# Fitting a minibinder to a Clostridium argentinense helix-turn-helix protein

The starting design was a 68-residue minibinder that laid its second and third helices against a helix-turn-helix family protein from Clostridium argentinense. All structures and binding effects here are model predictions, not experimental findings.

Target sequence: MSQDFTYGEYIKRERKKRNWSLKLLAAKLDVSLTYLADVENNRRYAFPEEKLLLLAEIFGITSNIKEYNLYLDLAAETRNTVPLDVEKFMLKNRELILFIRKLANKQFISEEYVSEILKNIKF

Starting binder: MSEKEELRKEAKERIAKAKTPEEKIFAYLASINETIEAGGRTGDDEIDELIDGLINAVLDRIVALIRA

The two are predicted to dock like this:
């Protein structure tokens, strides 16, 4: 699968596959036509969480794990940040953030330390 | 074989034995710790690139675990 397109290109392709006008999708998403056009043409970041998740539902991709992961990855790339699902997981598992910080600082990390984090993970 | 090459070989062997996502994380972590200690013993800044690669591998395994 090619991964050389942007979030904007992805949503434009998915809209066109369904034969939806820009106006129709903007109405479905409850955003201005200009805002949607800007996102599709890479003039704006991906939609914030509420509209990002709504658009995934509108495209019917949330049950296809690989497609949904790609969707979230592409959105995150527009802001040079972590995907939404990863972000939410880390917020539920604060010790994972501490572990990642130790990694980033190239600190010694015991197997016992990591084992406790993994044991207590909340999905 | 240089110390860097030996560390890479040992890391590769640990990772090859690891079967579960958790086992892979532990294999990468053991290799990170060993490489950090080698760098502290030798003062060889070239080992830093190897550490970065192992850290990225751990991060990839964490993302895979989140998405399992």
């Amino acid at each position: 699968m090619s991964q050389d397109f942007t979030y904007g290109e992805y949503i434009k392709r998915e809209r066109k596959k369904r034969n939806w006008s820009l106006k129709l999708l903007a109405a479905k998403l409850d955003v201005s036509l200009t805002y949607l056009a800007d996102v599709e043409n890479n003039r704006r970041y991906a939609f914030p969480e509420e509209k990002l998740l709504l658009l995934a539902e509108i495209f019917g991709i949330t049950s296809n794990i690989k497609e949904y992961n790609l969707y979230l990855d592409l959105a995150a790339e527009t802001r040079n940040t972590v995907p939404l699902d990863v972000e939410k997981f880390m917020l539920k598992n604060r010790e994972l953030i501490l572990f990642i910080r130790k990694l980033a600082n190239k600190q010694f990390i015991s197997e016992e330390y990591v084992s406790e984090i993994l044991k207590n993970i909340k999905f | 074989m240089s110390e860097k090459e030996e560390l890479r070989k040992e890391a590769k062997e640990r990772i090859a034995k690891a079967k579960t996502p958790e086992e892979k994380i532990f294999a990468y972590l053991a290799s990170i710790n060993e490489t950090i200690e080698a760098g502290g013993r030798t003062g060889d800044d070239e080992i830093d690139e190897l550490i970065d690669g192992l850290i990225n591998a751990v991060l990839d395994r964490i993302v895979a675990l989140i998405r399992a």

On binder helix 2, E22, F26 and L29 covered the target's I109 to L118 stretch, and N33 hydrogen-bonded to the backbone of target I109. Helix 3 ran I55, V58, L59, I62 and I66 along a hydrophobic surface that included target L103, F99 and F89. Salt bridges flanked this row, joining binder D48 and D52 to target K106, and binder R67 to target D73 and D85.

Each design was built on the best one so far, called the parent.

## Helix 3 and its neighbours on helix 2

The N33D/I62W variant's predicted affinity sank far below the parent's, and the model could not place it reliably. N33 had bonded to the target's loop backbone, while I62 had rested on target L96 and F99. Aspartate lacks asparagine's hydrogen-bond donor and tryptophan needs much more room, so either change could have been responsible.

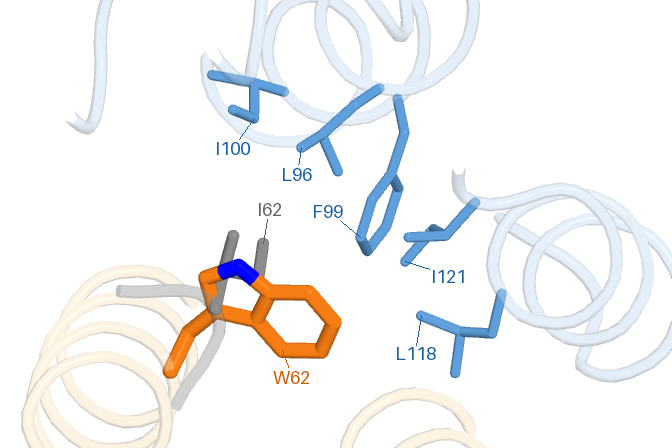
I62W laid onto the parent's pose near target L96 and F99, with the old side chain gray, the new one orange and target residues blue. Each close-up shows one of several predicted models, with close polar atoms joined by dashes; the text counts only contacts that most of the models share.

In the R67M variant, the modelled bond with the target was far weaker than in the parent, with no dependable pose. Arginine had touched target N69 and paired with D73 and D85. Methionine is long but uncharged, which suggests that those salt bridges anchored this end of the helix.

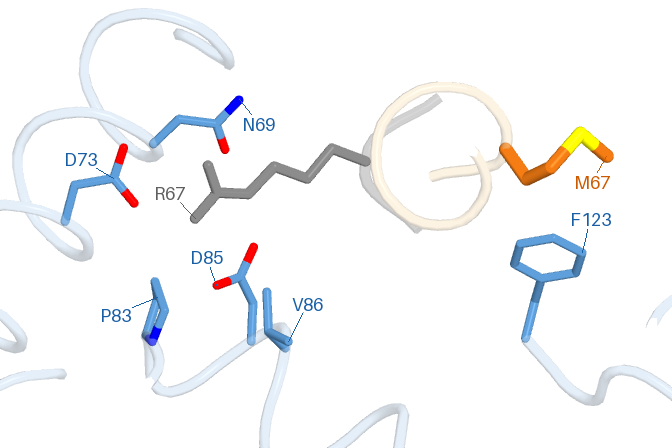
R67M overlaid on the parent's pose near target N69, D73 and D85.

The predicted affinity conferred by L29D/I55W/I66L trailed the parent's by a wide margin, and the placement was uncertain. L29 had met target I109 and V114, I55 had met L103 and K106, and I66 had met V86 and F89. Putting a charge against hydrophobic side chains was a plausible cost, though added bulk or altered branching may also have mattered.

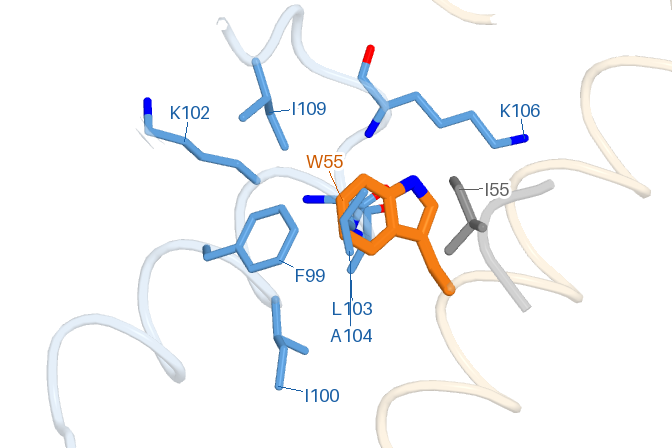
I55W overlaid on the parent's pose near target L103 and K106.

With N33W/I66E in place, the binder was predicted to underperform the parent badly, and no convincing complex emerged. Tryptophan removed the amide at position 33. Glutamate brought a charge to the site facing target V86 and F89, near the acidic D85. Both were plausible liabilities.

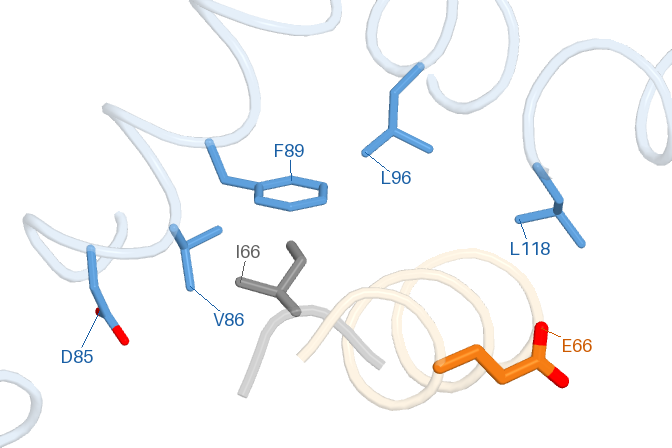
I66E overlaid on the parent's pose near target D85, V86 and F89.

## Helix 2 and the target's loop

The N33Y/D52S variant's computed affinity fell far below the parent's, leaving its pose unresolved. A bulky ring replaced the small amide beside target F108 and I109, and serine could not reproduce the salt bridge to target K106. Two polar links were disturbed together, so their effects could not be separated.

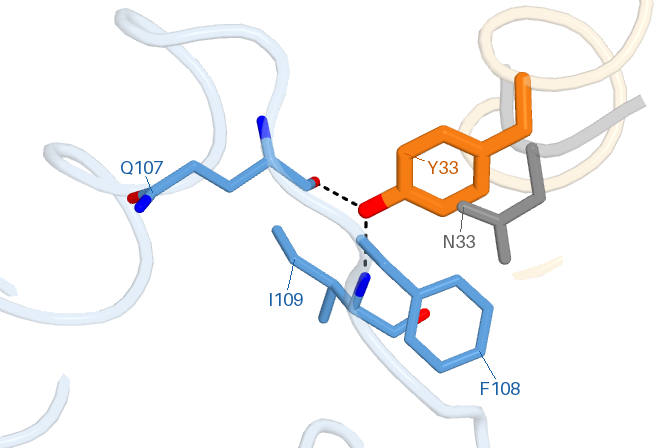
N33Y beside target Q107, F108 and I109.

In the L29V/I62L/R67H variant, predicted binding was much weaker than in the parent, without a trustworthy pose. The first two changes kept hydrophobic side chains facing target V114 and F99, respectively. Histidine, shorter than arginine and mostly neutral, seemed poorly suited to target D73 and D85, consistent with R67M.

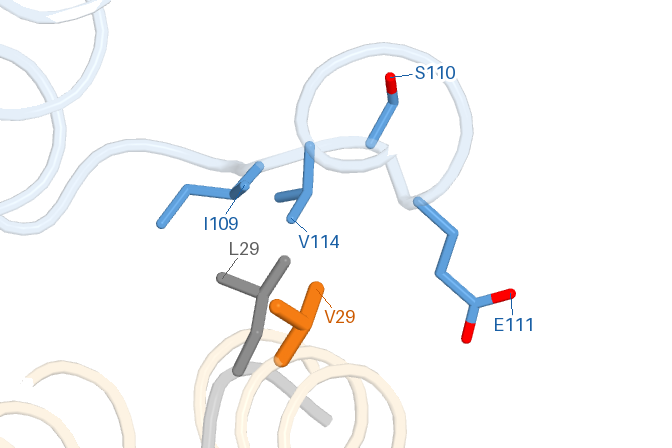
L29V near target I109, E111 and V114.

The modelled affinity conferred by N33I/D52Q lagged far behind the parent's, and the binder found no clear position. Isoleucine's side chain cannot hydrogen-bond to the target I109 backbone, and glutamine offers target K106 no negative charge. Either loss could have loosened the hold on the loop.

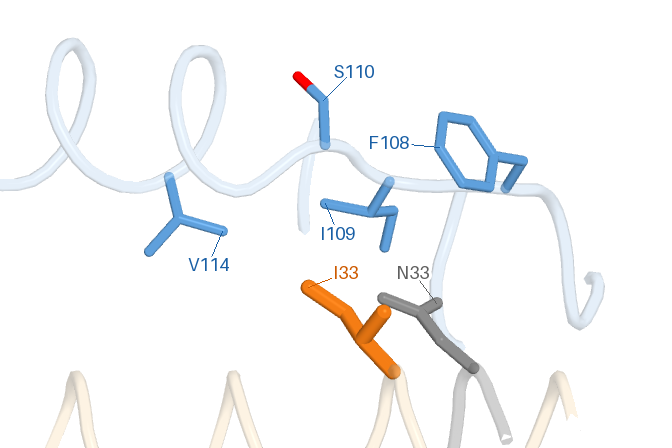
N33I near target F108 and I109.

With F26Y/N33E in place, the binder appeared in the model to fall far short of the parent, and its docking was unreliable. Tyrosine added a hydroxyl to the ring lying against target E111, V114 and S115, while glutamate added length and charge at the loop. Every N33 replacement had fared poorly, but always alongside another change.

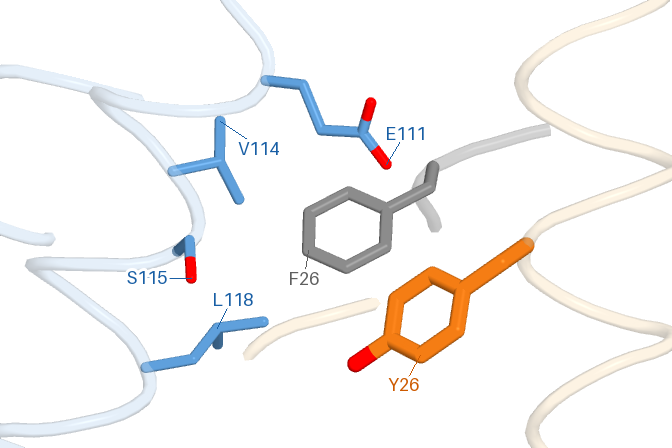
F26Y overlaid on the parent's pose near target E111, V114 and S115.

## Along the hydrophobic face

The I51F/V63T variant's predicted affinity dropped far below the parent's, with no settled pose. I51 had leaned on target K106, and V63 had only grazed target V86. The ring may have crowded the lysine, or threonine may have been too polar or less favorable to the helix.

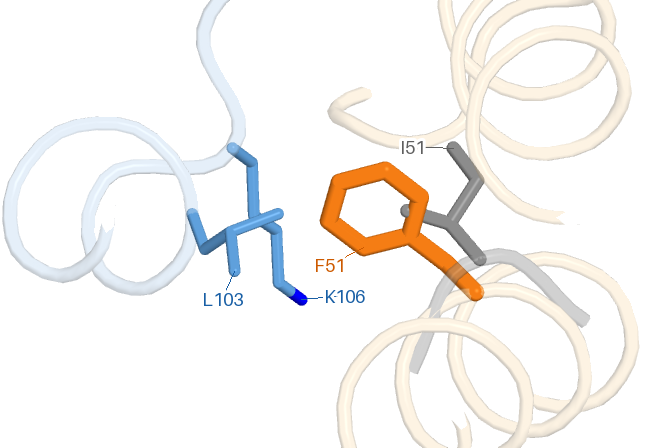
I51F near target L103 and K106.

In the V58F/R67S variant, the computed bond with the target was far weaker than in the parent, and the arrangement was uncertain. Phenylalanine enlarged a small contact with target F99 and L103, while serine removed the charge facing D73 and D85. Given R67M, the lost charge might have been enough.

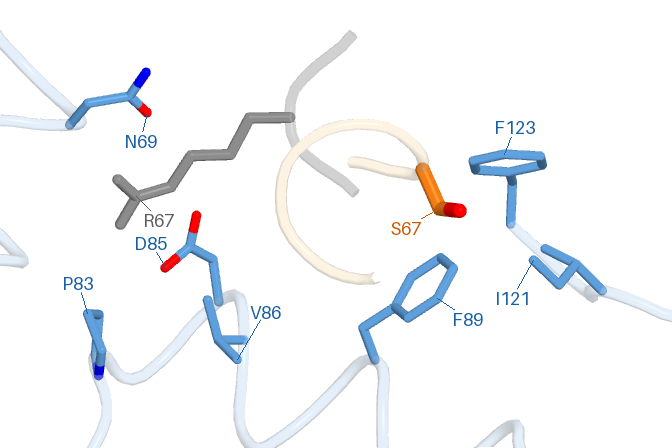
R67S overlaid on the parent's pose near target N69, D85 and V86.

The predicted affinity conferred by I66N trailed far behind the parent's, and no reliable pose remained. Isoleucine had nestled against target V86 and F89, a greasy surface with little to offer an amide. This single change suggested that the site needed hydrophobic contact, although the leucine tried earlier, among other changes, had also fared poorly.

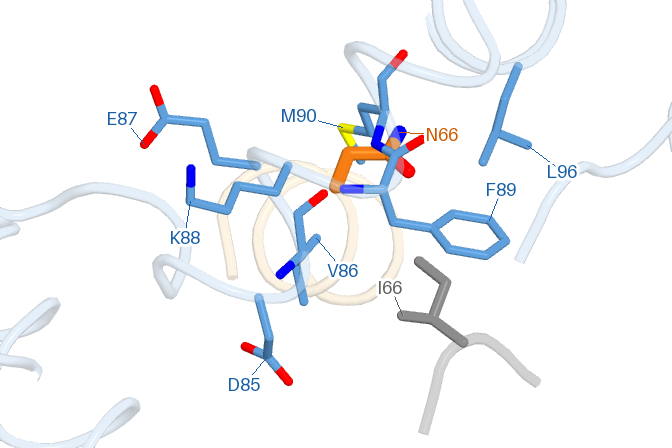
I66N overlaid on the parent's pose near target V86 and F89.

With L29G/D52Y/L65M in place, the binder was predicted to do much worse than the parent and could not be positioned with confidence. Glycine removed the side chain covering target I109 and V114, and tyrosine removed a charge partner of K106. Both looked costlier than replacing L65, which had only brushed target L118 and F123.

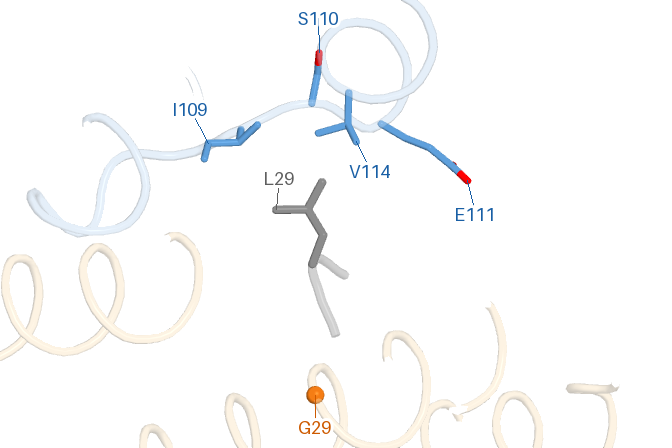
L29G overlaid on the parent's pose near target I109 and V114.

## The edges of the interface

The R61E variant's predicted affinity rose above the parent's, and it became the new parent. Neither arginine nor glutamate at this helix 3 position touched the target consistently. Elsewhere, binder F26 gained contact with target L118, and L29 with E111. The charge reversal may have shifted the fit indirectly, but the contacts did not reveal how.

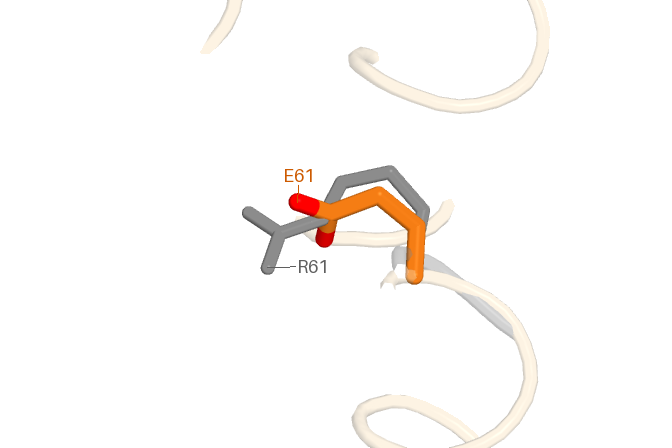
R61E, with no target residue close enough to draw.

In the E22D/I25N/R67H variant, modelled binding was far weaker than in the parent, with no credible pose. Aspartate shortened the side chain touching target L118, and asparagine made a faint contact with V114 polar. Histidine again displaced the arginine serving target D73 and D85, a likely contributor.

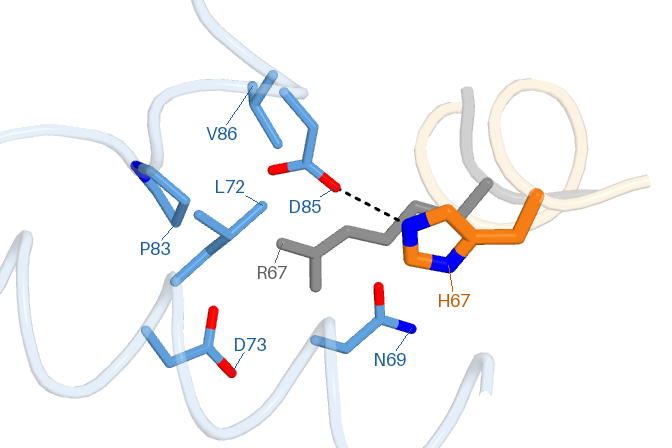
R67H near target N69, D73 and D85.

The computed affinity conferred by I36L/L65F exceeded the parent's, and both changes were carried forward. L36 lay against target K106, as isoleucine had. F65 made firm contact with target L118, I121 and F123, which leucine had only skimmed. The larger ring plausibly filled that patch better, though neither change was tested alone.

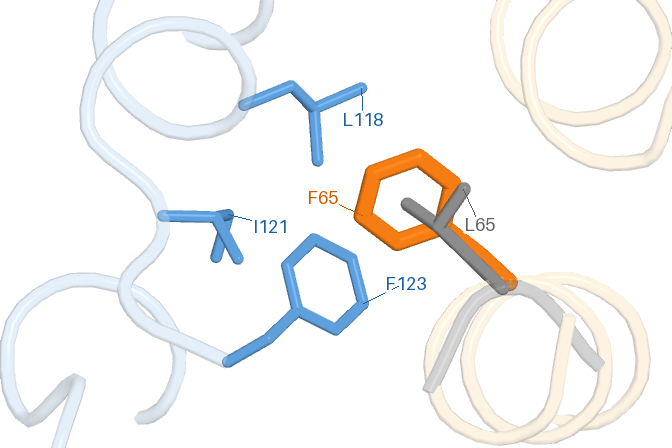
L65F beside target L118, I121 and F123.

With I32L in place, the binder was predicted to roughly match the parent, so the change was not kept. Both side chains at this helix 2 position made only glancing contact with target L103. Binder L59 picked up a contact with L103 as well, without evident benefit.

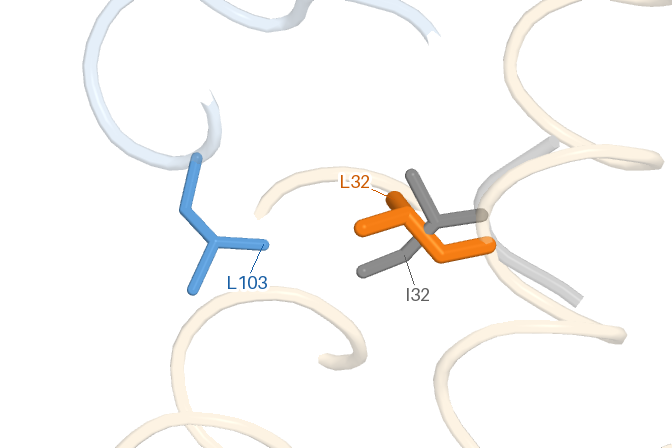
I32L near target L103.

## Around target F99 and K106

The L29V/I32L variant's predicted affinity stayed about level with the parent's, and the parent was retained. V29 kept target I109 and V114 but exchanged E111 for F99, while L32 remained marginal. Binder I25 gained target L118 as F26 lost it, and L59 again reached L103. The smaller valine seemed to be tolerated through repacking.

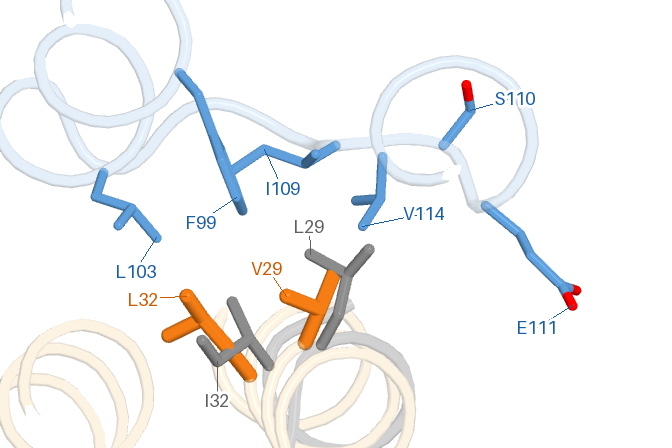
L29V/I32L near target F99, L103, I109 and V114.

In the V58F/E61Y variant, the predicted bond with the target was far weaker than in the parent. F58 left target L103 for L96, F99 and L118, and Y61 reached L118 and I121. Binder I51 and L54 gained target L103, and I62 traded L96 for F89. However, the D52 salt bridge to target K106 disappeared, as did the L59 contact with target I100. The two rings may have pushed helix 3 out of its seat.

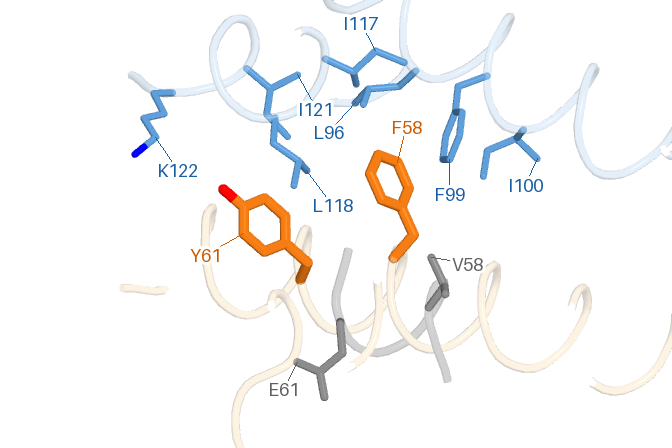
V58F/E61Y near target L96, F99, L118 and I121.

The modelled affinity conferred by L29V/D48H/F65L exceeded the parent's, and all three changes were kept. V29 again exchanged target E111 for F99. H48 replaced a salt bridge to target K106 with a hydrogen bond and close side-chain contact. L65 kept only target F123, which binder I66 now touched too. Valine's earlier neutral showing made histidine a tempting explanation, but no design isolated it, and the ring at position 65 was evidently dispensable here.

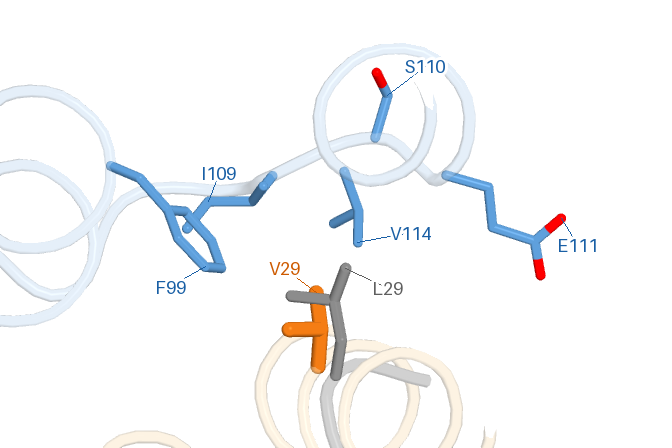
L29V near target F99, I109 and V114.

## What this target wants from a binder

The best design overall carried L29V/I36L/D48H/R61E, with position 65 back to leucine. It had a confidently modelled interface and was predicted to bind far better than the start.

Final binder: MSEKEELRKEAKERIAKAKTPEEKIFAYVASINETLEAGGRTGDDEIHELIDGLINAVLDEIVALIRA

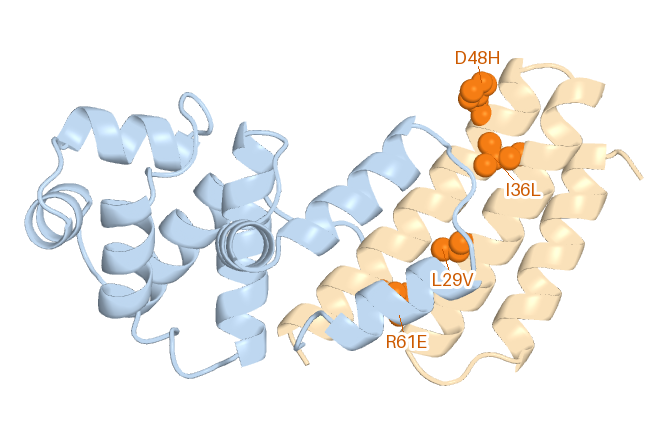
The final complex, with the target pale blue, the binder pale orange and side chains that differ from the start as orange spheres.

The predictions favored a row of modest aliphatic side chains at binder positions 55, 58, 59, 62 and 66, covering the target from L103 to F89. Helix 2 completed that surface with F26 and either leucine or valine at 29. The clearest evidence, from single changes, supported arginine at 67 for target D73 and D85, isoleucine over asparagine at 66, and glutamate over arginine at 61, outside the direct contacts.

Combined changes also pointed, less firmly, to keeping N33 for the target I109 backbone and D52 for target K106. Histidine at 48 suited that lysine in the final design, and position 65 accepted leucine or phenylalanine.

The predictions argued against losing the charge at 67 or putting polar groups in the hydrophobic row. Designs with large rings at 51, 55, 58 or 62 also fared poorly, although each carried other changes.